# Mutating a nanobody against Arabidopsis sulfiredoxin

The target is chloroplastic/mitochondrial sulfiredoxin from Arabidopsis thaliana.

Target sequence: NGSPPVIGGSSGGVGPMIVELPLEKIRRPLMRTRSNDQNKVKELMDSIRQIGLQVPIDVIEVDGTYYGFSGCHRYEAHQKLGLPTIRCKIRKGTKETLRHHLR

Starting nanobody, numbered sequentially rather than by an antibody scheme: EVQLVESGGGLVQPGGSLTLSCAASGSISSIVGMAWYRQAPGKKRELVAEIYRTGYILYMDSVKGRFTISRDNAKNSVYLQMNSLRAEDTAVYYCAATVRITLSRLRLHWGQGTLVTVSS

Modelled complex:
């Protein structure tokens, strides 16, 4: 019965994964170009303290490097709390994907 | 397990000052932040100030400029310097620690409280 190819055998073949990544492994190219709402960050810090992060941040993996273009309030909340990891929804991308987000 | 012991409460005149101290012991390496809360009679417990190991500090609006939170890592202690005290600052003050229980999960742990009374 048909075994599919090894999952890594086709470009971008594995769907999103939910994993905990160290904050320092996630590149954030747009983070310094805008400021977060500090009230929203505070609310997220309180929520994360009580029930953990409910919605993982979106992360794109390109050539073994992790990029986050969204989830800036959730990321900042983790930085302020001193949590070493953050829940991420990872999908594979290409250099074209990065070019689109960076414009 | 974390234990928190508060001290420094007492009776003080309006305009006076007090320093509250909170010493942490036990599993202190898991503490990522410490805070002071207060509860006046008939009111809900409210955050007064917090300080995280990351350097993040937050004060409630009514105490900004009058209260200062600080940390002594060598003594595993947090302090609240309260200046220009007002009658509305009268409350039981509670030390709280935010404790990391897993890589991604946190929990609050509470002290027993210390009474601060501001009256003429």
């Amino acid at each position: 019965n048909g075994s599919p190819p090894v999952i890594g055998g086709s470009s971008g073949g594995v769907g999103p994964m939910i994993v905990e990544l160290p904050l320092e492994k996630i590149r954030r190219p747009l983070m310094r170009t805008r400021s977060n709402d500090q009230n929203k960050v505070k609310e997220l810090m309180d929520s994360i303290r009580q029930i953990g992060l409910q919605v993982p941040i979106d992360v794109i993996e390109v050539d073994g490097t992790y990029y986050g273009f969204s989830g800036c309030h959730r990321y900042e909340a983790h930085q302020k709390l001193g949590l070493p990891t953050i829940r991420c929804k990872i999908r594979k991308g290409t250099k074209e994907t990065l070019r689109h987000h960076l414009r | 397990e974390v234990q928190l012991v508060e001290s420094g409460g007492g009776l003080v005149q309006p305009g006076g000052s007090l320093t509250l101290s909170c010493a942490a012991s036990g599993s202190i390496s898991s503490i990522v932040g410490m805070a002071w809360y207060r509860q006046a009679p008939g009111k809900k417990r409210e955050l007064v100030a917090e300080i995280y190991r990351t350097g993040y500090i937050l004060y409630m609006d009514s105490v900004k400029g009058r209260f200062t939170i600080s940390r002594d890592n060598a003594k595993n202690s947090v302090y609240l310097q309260m200046n220009s005290l007002r009658a509305e600052d009268t409350a039981v003050y509670y030390c709280a620690a935010t404790v990391r229980i897993t890589l991604s999960r946190l929990r609050l742990h509470w002290g027993q409280g210390t009474l601060v009374t501001v009256s003429s």

All structures and outcomes here are computed, so each verdict rests on a prediction, not an assay.

## 1. Ile31 to alanine

When alanine is introduced in place of the starting nanobody's Ile31, predicted binding is greatly weakened. This CDR1 residue has no consistent target contact, yet the mutant cannot be placed reliably on the target. Contacts don't explain the loss, though isoleucine may support the loop's shape.

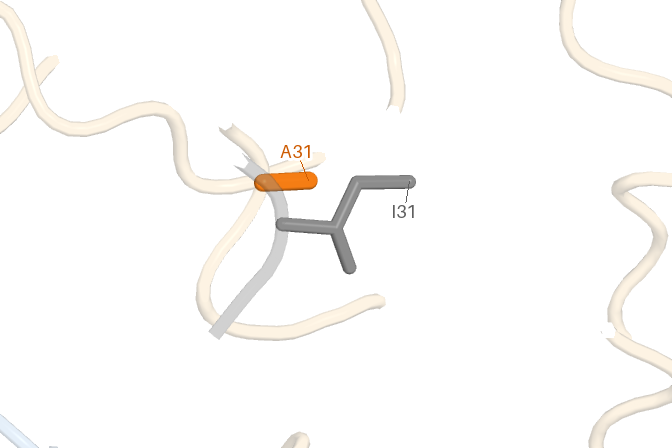
Alanine in place of Ile31, with no target residue near enough to draw; close-ups show old side chains in gray, new ones in orange and target residues in blue. These views use one predicted model apiece and draw its polar contacts as dashes; the text counts only contacts that most of the models share.

## 2. Tyr52 to phenylalanine, Thr98 to serine

With phenylalanine in place of Tyr52 in CDR2 and serine in place of Thr98 in CDR3, the mutant is predicted to underperform the current lead, still the starting design. Phenylalanine keeps the packing against target Met45 and Leu81, but both positions lose their hydrogen bonds to target Arg49. That plausibly costs something, although the two mutations can't be separated.

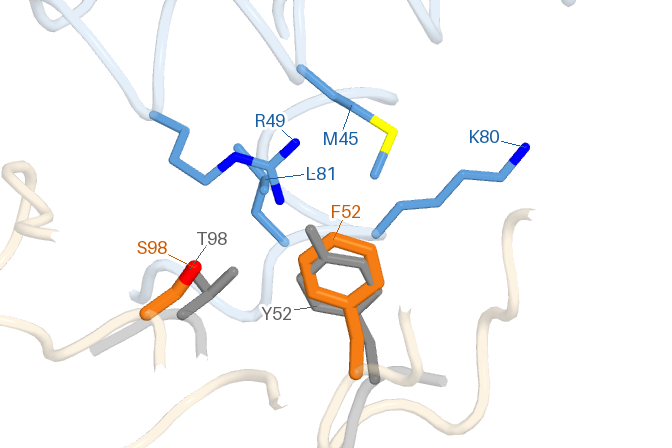
Phenylalanine in place of Tyr52 and serine in place of Thr98, with target Met45, Arg49, Lys80 and Leu81.

## 3. Tyr52 to glutamate

Relative to the current lead, glutamate in place of Tyr52 makes a much poorer predicted binder. No dependable binding arrangement emerges. Glutamate could in principle pair with target Arg49, but it probably can't replace a ring lying against the target's hydrophobic Met45 and Leu81.

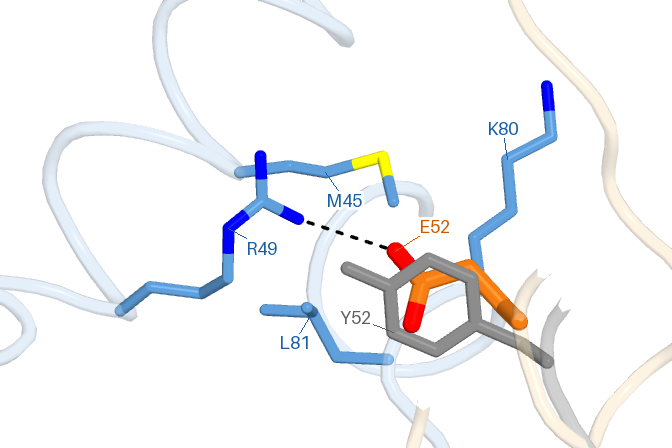
Glutamate in place of Tyr52, with target Met45, Arg49, Lys80 and Leu81.

## 4. Leu106 to tyrosine

When tyrosine goes in place of Leu106, modelled binding drops sharply. This CDR3 leucine nestles against target Arg49, Leu81 and Leu83, whereas the mutant's docking is uncertain. The likely problem is a large, polar-tipped ring in a space suited to leucine.

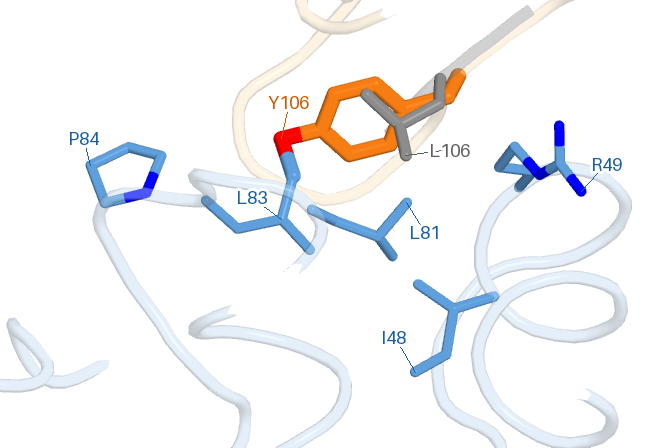
Tyrosine in place of Leu106, with target Ile48, Arg49, Leu81, Leu83 and Pro84.

## 5. Leu58 to isoleucine

With isoleucine in place of Leu58, the nanobody is expected to bind less well than the current lead. This CDR2 position loses its packing against target Lys42, and binder Arg105 loses contact with target Gly52. Isoleucine branches closer to the backbone and may not reach the lysine as well.

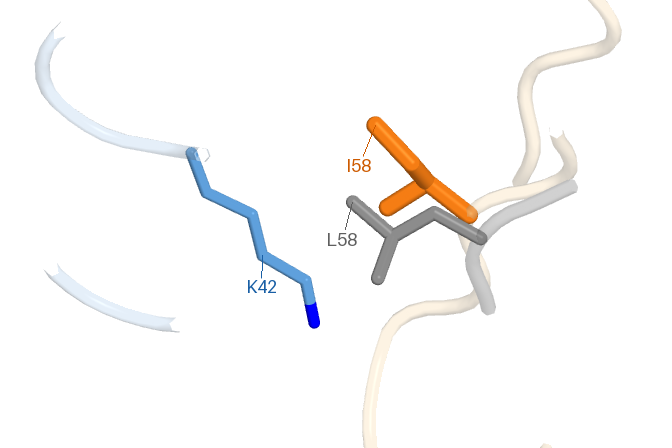
Isoleucine in place of Leu58, with target Lys42.

## 6. Tyr52 to glutamine, Leu58 to glutamate

Compared with the current lead, glutamine in place of Tyr52 plus glutamate in place of Leu58 gives a far weaker predicted binder. The complex is too uncertain to read new contacts from. Two polar replacements presumably sacrifice the packing against target Lys42, Met45 and Leu81, but neither can be blamed alone.

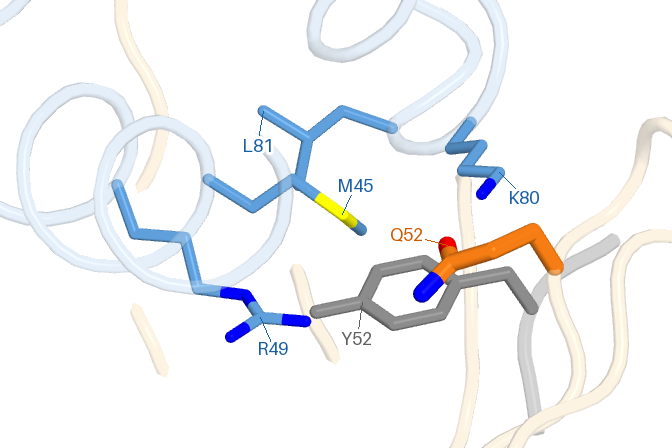
Glutamine in place of Tyr52, with target Met45, Arg49, Lys80 and Leu81.

## 7. Thr98 to tyrosine, Leu108 to glutamine

When tyrosine is introduced in place of Thr98 and glutamine in place of Leu108, predicted binding improves. Tyr98 lies against target Arg49 without threonine's hydrogen bond, while Gln108 trades leucine's packing there for glancing contact with target Arg49 and Gln50.

Elsewhere in CDR3, Leu103 gains packing against target Pro84 and Thr85, and Leu106 loses target Leu81. The loop may be settling differently, with neither mutation clearly responsible. Both carry forward into the new lead.

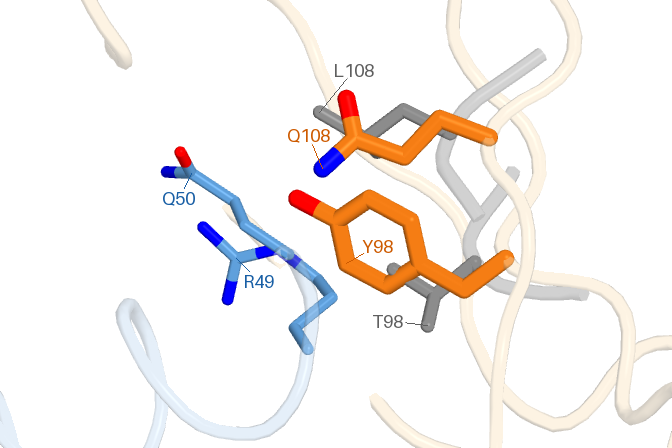
Tyrosine in place of Thr98 and glutamine in place of Leu108, with target Arg49 and Gln50.

## 8. Thr54 to methionine

With methionine in place of Thr54, computed binding falls short of the current lead's. This CDR2 threonine hydrogen-bonds to the backbone of target Lys80, whereas methionine only grazes target Gln79, Lys80 and Gly82. The missing hydroxyl is the likely cause.

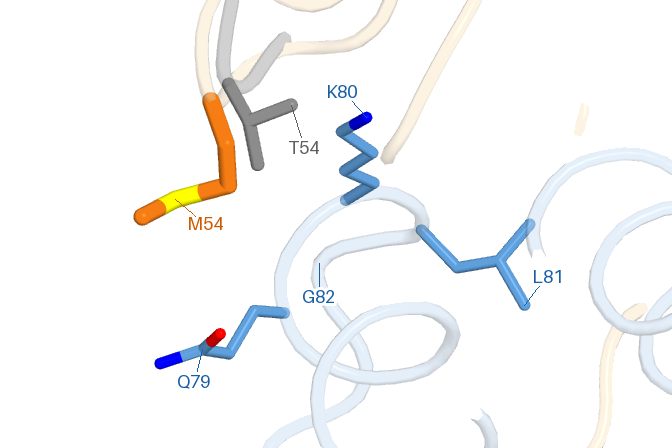
Methionine in place of Thr54, with target Gln79, Lys80, Leu81 and Gly82.

## 9. Tyr98 to alanine

Relative to the current lead, alanine in place of Tyr98 makes an equivalent predicted binder. Contact with target Arg49 nearly vanishes here, but binder Leu103 gains a backbone-to-backbone hydrogen bond with target Thr85, and binder Leu106 regains target Leu81. The ring seems dispensable, perhaps because these contacts compensate. The lead keeps Tyr98.

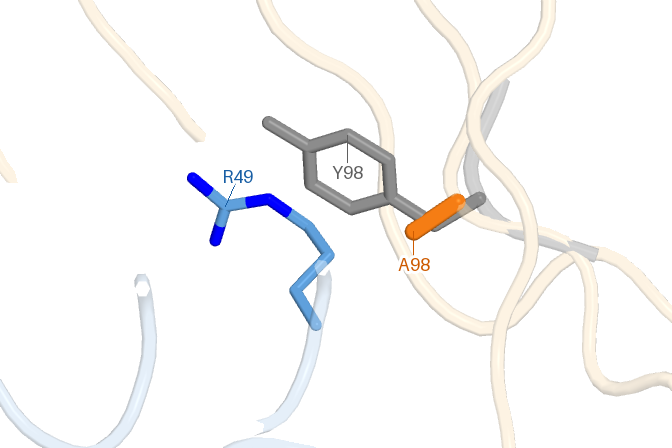
Alanine in place of Tyr98, with target Arg49.

## 10. Tyr98 to serine, Arg105 to glycine

When serine goes in place of Tyr98 and glycine in place of Arg105, predicted binding is severely weakened. Serine hardly reaches target Arg49, and glycine gives up arginine's packing against target Ile51 and Gly52. Since position 98 tolerates alanine, the glycine is the stronger suspect, and it may also loosen CDR3. Neither mutation is tested alone, though.

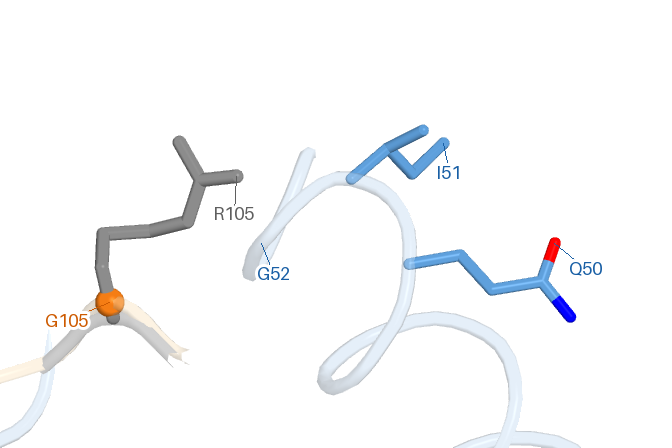
Glycine in place of Arg105, with target Gln50, Ile51 and Gly52.

## 11. Leu103 to asparagine

With asparagine in place of Leu103, the mutant is predicted to outbind the current lead. Asparagine keeps the packing against target Pro84 and Thr85 and the existing backbone hydrogen bond to Thr85, and adds a bond between the two residues' backbones. That pairing may help, although it also appears in mutant 9 without a net gain. Asn103 carries forward.

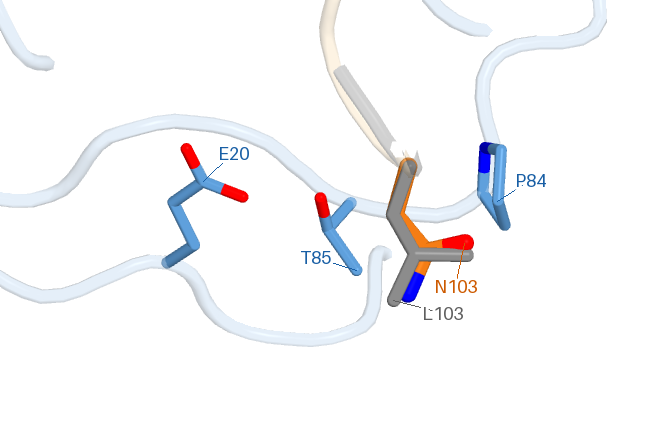
Asparagine in place of Leu103, with target Glu20, Pro84 and Thr85.

## 12. Ser104 to lysine

Against the current lead, lysine in place of Ser104 makes a much poorer predicted binder. This CDR3 serine's hydrogen bond to target Glu20 becomes a salt bridge, which looks attractive. However, contacts shift across the interface: some form, while binder Thr54 and Tyr56 lose packing against target Lys80 and Met45, respectively. Accommodating the long side chain may push the nanobody into a less favorable fit.

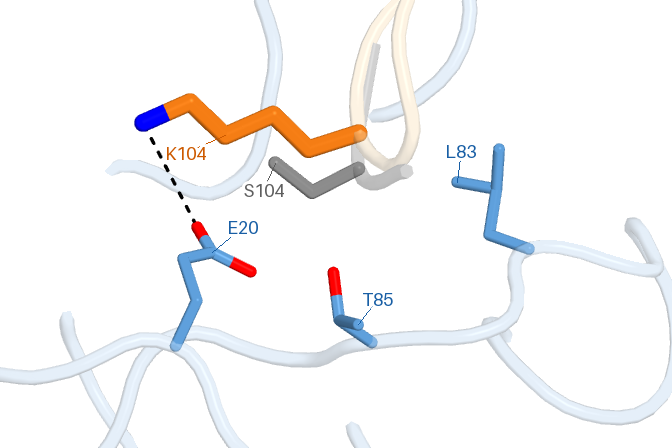
Lysine in place of Ser104, with target Glu20, Leu83 and Thr85.

## 13. Tyr98 to threonine, Asn103 to arginine

When threonine is introduced in place of Tyr98 and arginine in place of Asn103, modelled binding weakens. Both positions keep their packing partners, but the backbone-to-backbone bond with target Thr85 disappears, as does a hydrogen bond from binder framework Tyr37 to target Arg49. Either loss, and either mutation, could contribute.

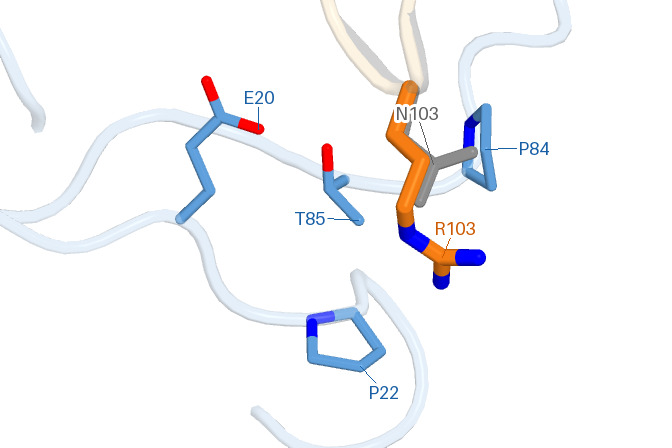
Arginine in place of Asn103, with target Glu20, Pro22, Pro84 and Thr85.

## 14. Leu58 to tyrosine

With tyrosine in place of Leu58, the nanobody is expected to outbind the current lead. Tyrosine maintains the contact with target Lys42, which now also forms a salt bridge with binder Glu50. The broad ring may hold the flexible lysine where it can meet the glutamate. Tyr58 joins the lead.

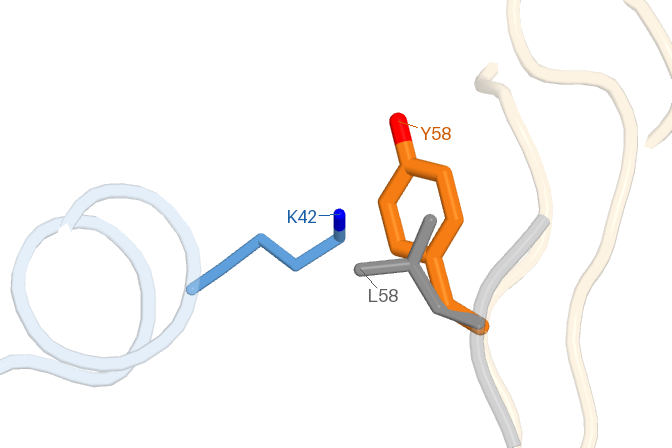
Tyrosine in place of Leu58, with target Lys42.

## 15. Arg100 to leucine, Asn103 to tyrosine

Relative to the current lead, leucine in place of Arg100 with tyrosine in place of Asn103 gives a comparable predicted binder. CDR3 position 100 shifts its packing from target Leu83 to Pro84. Tyr103 keeps both backbone hydrogen bonds to target Thr85 and exchanges target Pro84 for Pro4, Pro5 and Ile7. The wider reach brings no net benefit, and neither mutation is kept.

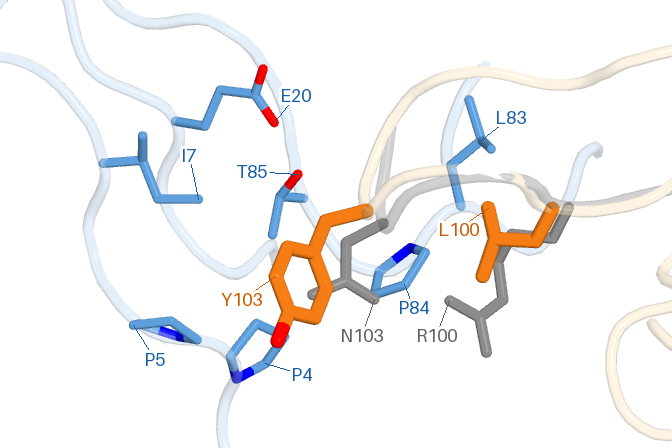
Leucine in place of Arg100 and tyrosine in place of Asn103, with target Pro4, Pro5, Ile7, Leu83, Pro84 and Thr85.

## 16. Tyr58 to tryptophan

When tryptophan goes in place of Tyr58, predicted binding is essentially unchanged. It too rests against target Lys42, suggesting that either ring serves. Binder Tyr52 loses its hydrogen bond to target Arg49 at no evident net cost. Tyr58 stays.

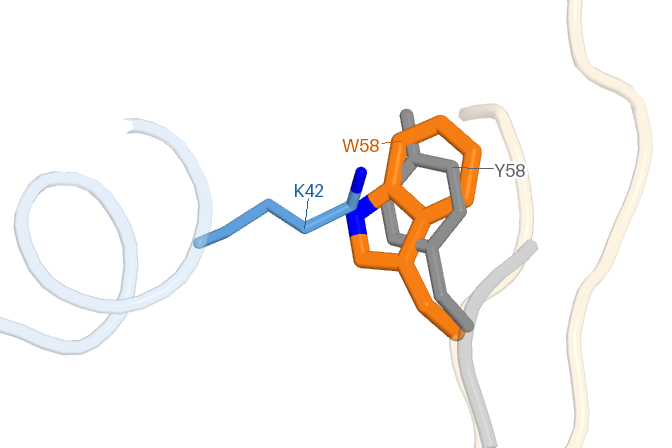
Tryptophan in place of Tyr58, with target Lys42.

## The final design and what this target wants

The best design overall is mutant 14, carrying Tyr58, Tyr98, Asn103 and Gln108. It is predicted to bind far better than the starting nanobody, with a confidently modelled interface.

Final sequence: EVQLVESGGGLVQPGGSLTLSCAASGSISSIVGMAWYRQAPGKKRELVAEIYRTGYIYYMDSVKGRFTISRDNAKNSVYLQMNSLRAEDTAVYYCAAYVRITNSRLRQHWGQGTLVTVSS

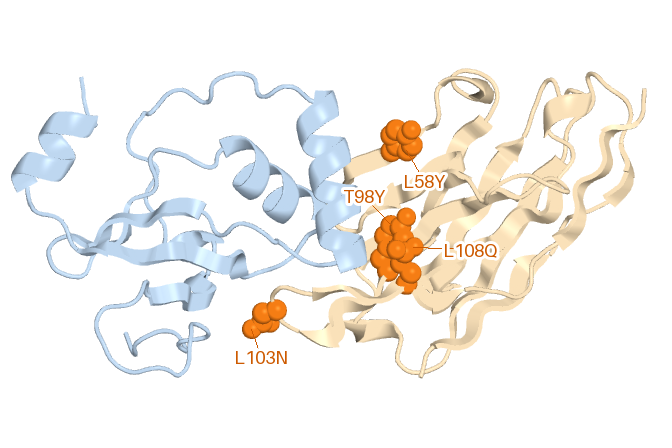
The final complex, with the target in pale blue, the nanobody in pale orange and side chains that differ from the start as orange spheres.

Against the target's helices, the predictions favor aromatic CDR2 side chains: Tyr52 on target Met45 and Leu81, and tyrosine or tryptophan at 58 on target Lys42. They also favor Thr54's small hydroxyl-bearing side chain by the backbone of target Lys80. Target Arg49 is a hub, contacted by binder Tyr37, Glu50, Tyr52, Tyr98, Leu106 and Gln108, although position 98 needs no ring.

In CDR3, the predictions favor backbone pairing with target Thr85, as Asn103 provides, a small hydrogen-bonding Ser104 beside target Glu20, and aliphatic Leu106 against target Arg49 and Leu83. Binder Arg105 is probably worth keeping for its reach to target Ile51 and Gly52.

On the binder, the predictions argue against glutamate at 52, methionine at 54, isoleucine at 58, lysine at 104 and tyrosine at 106. They also disfavor trimming Ile31 to alanine, even though it has no stable contact with the target.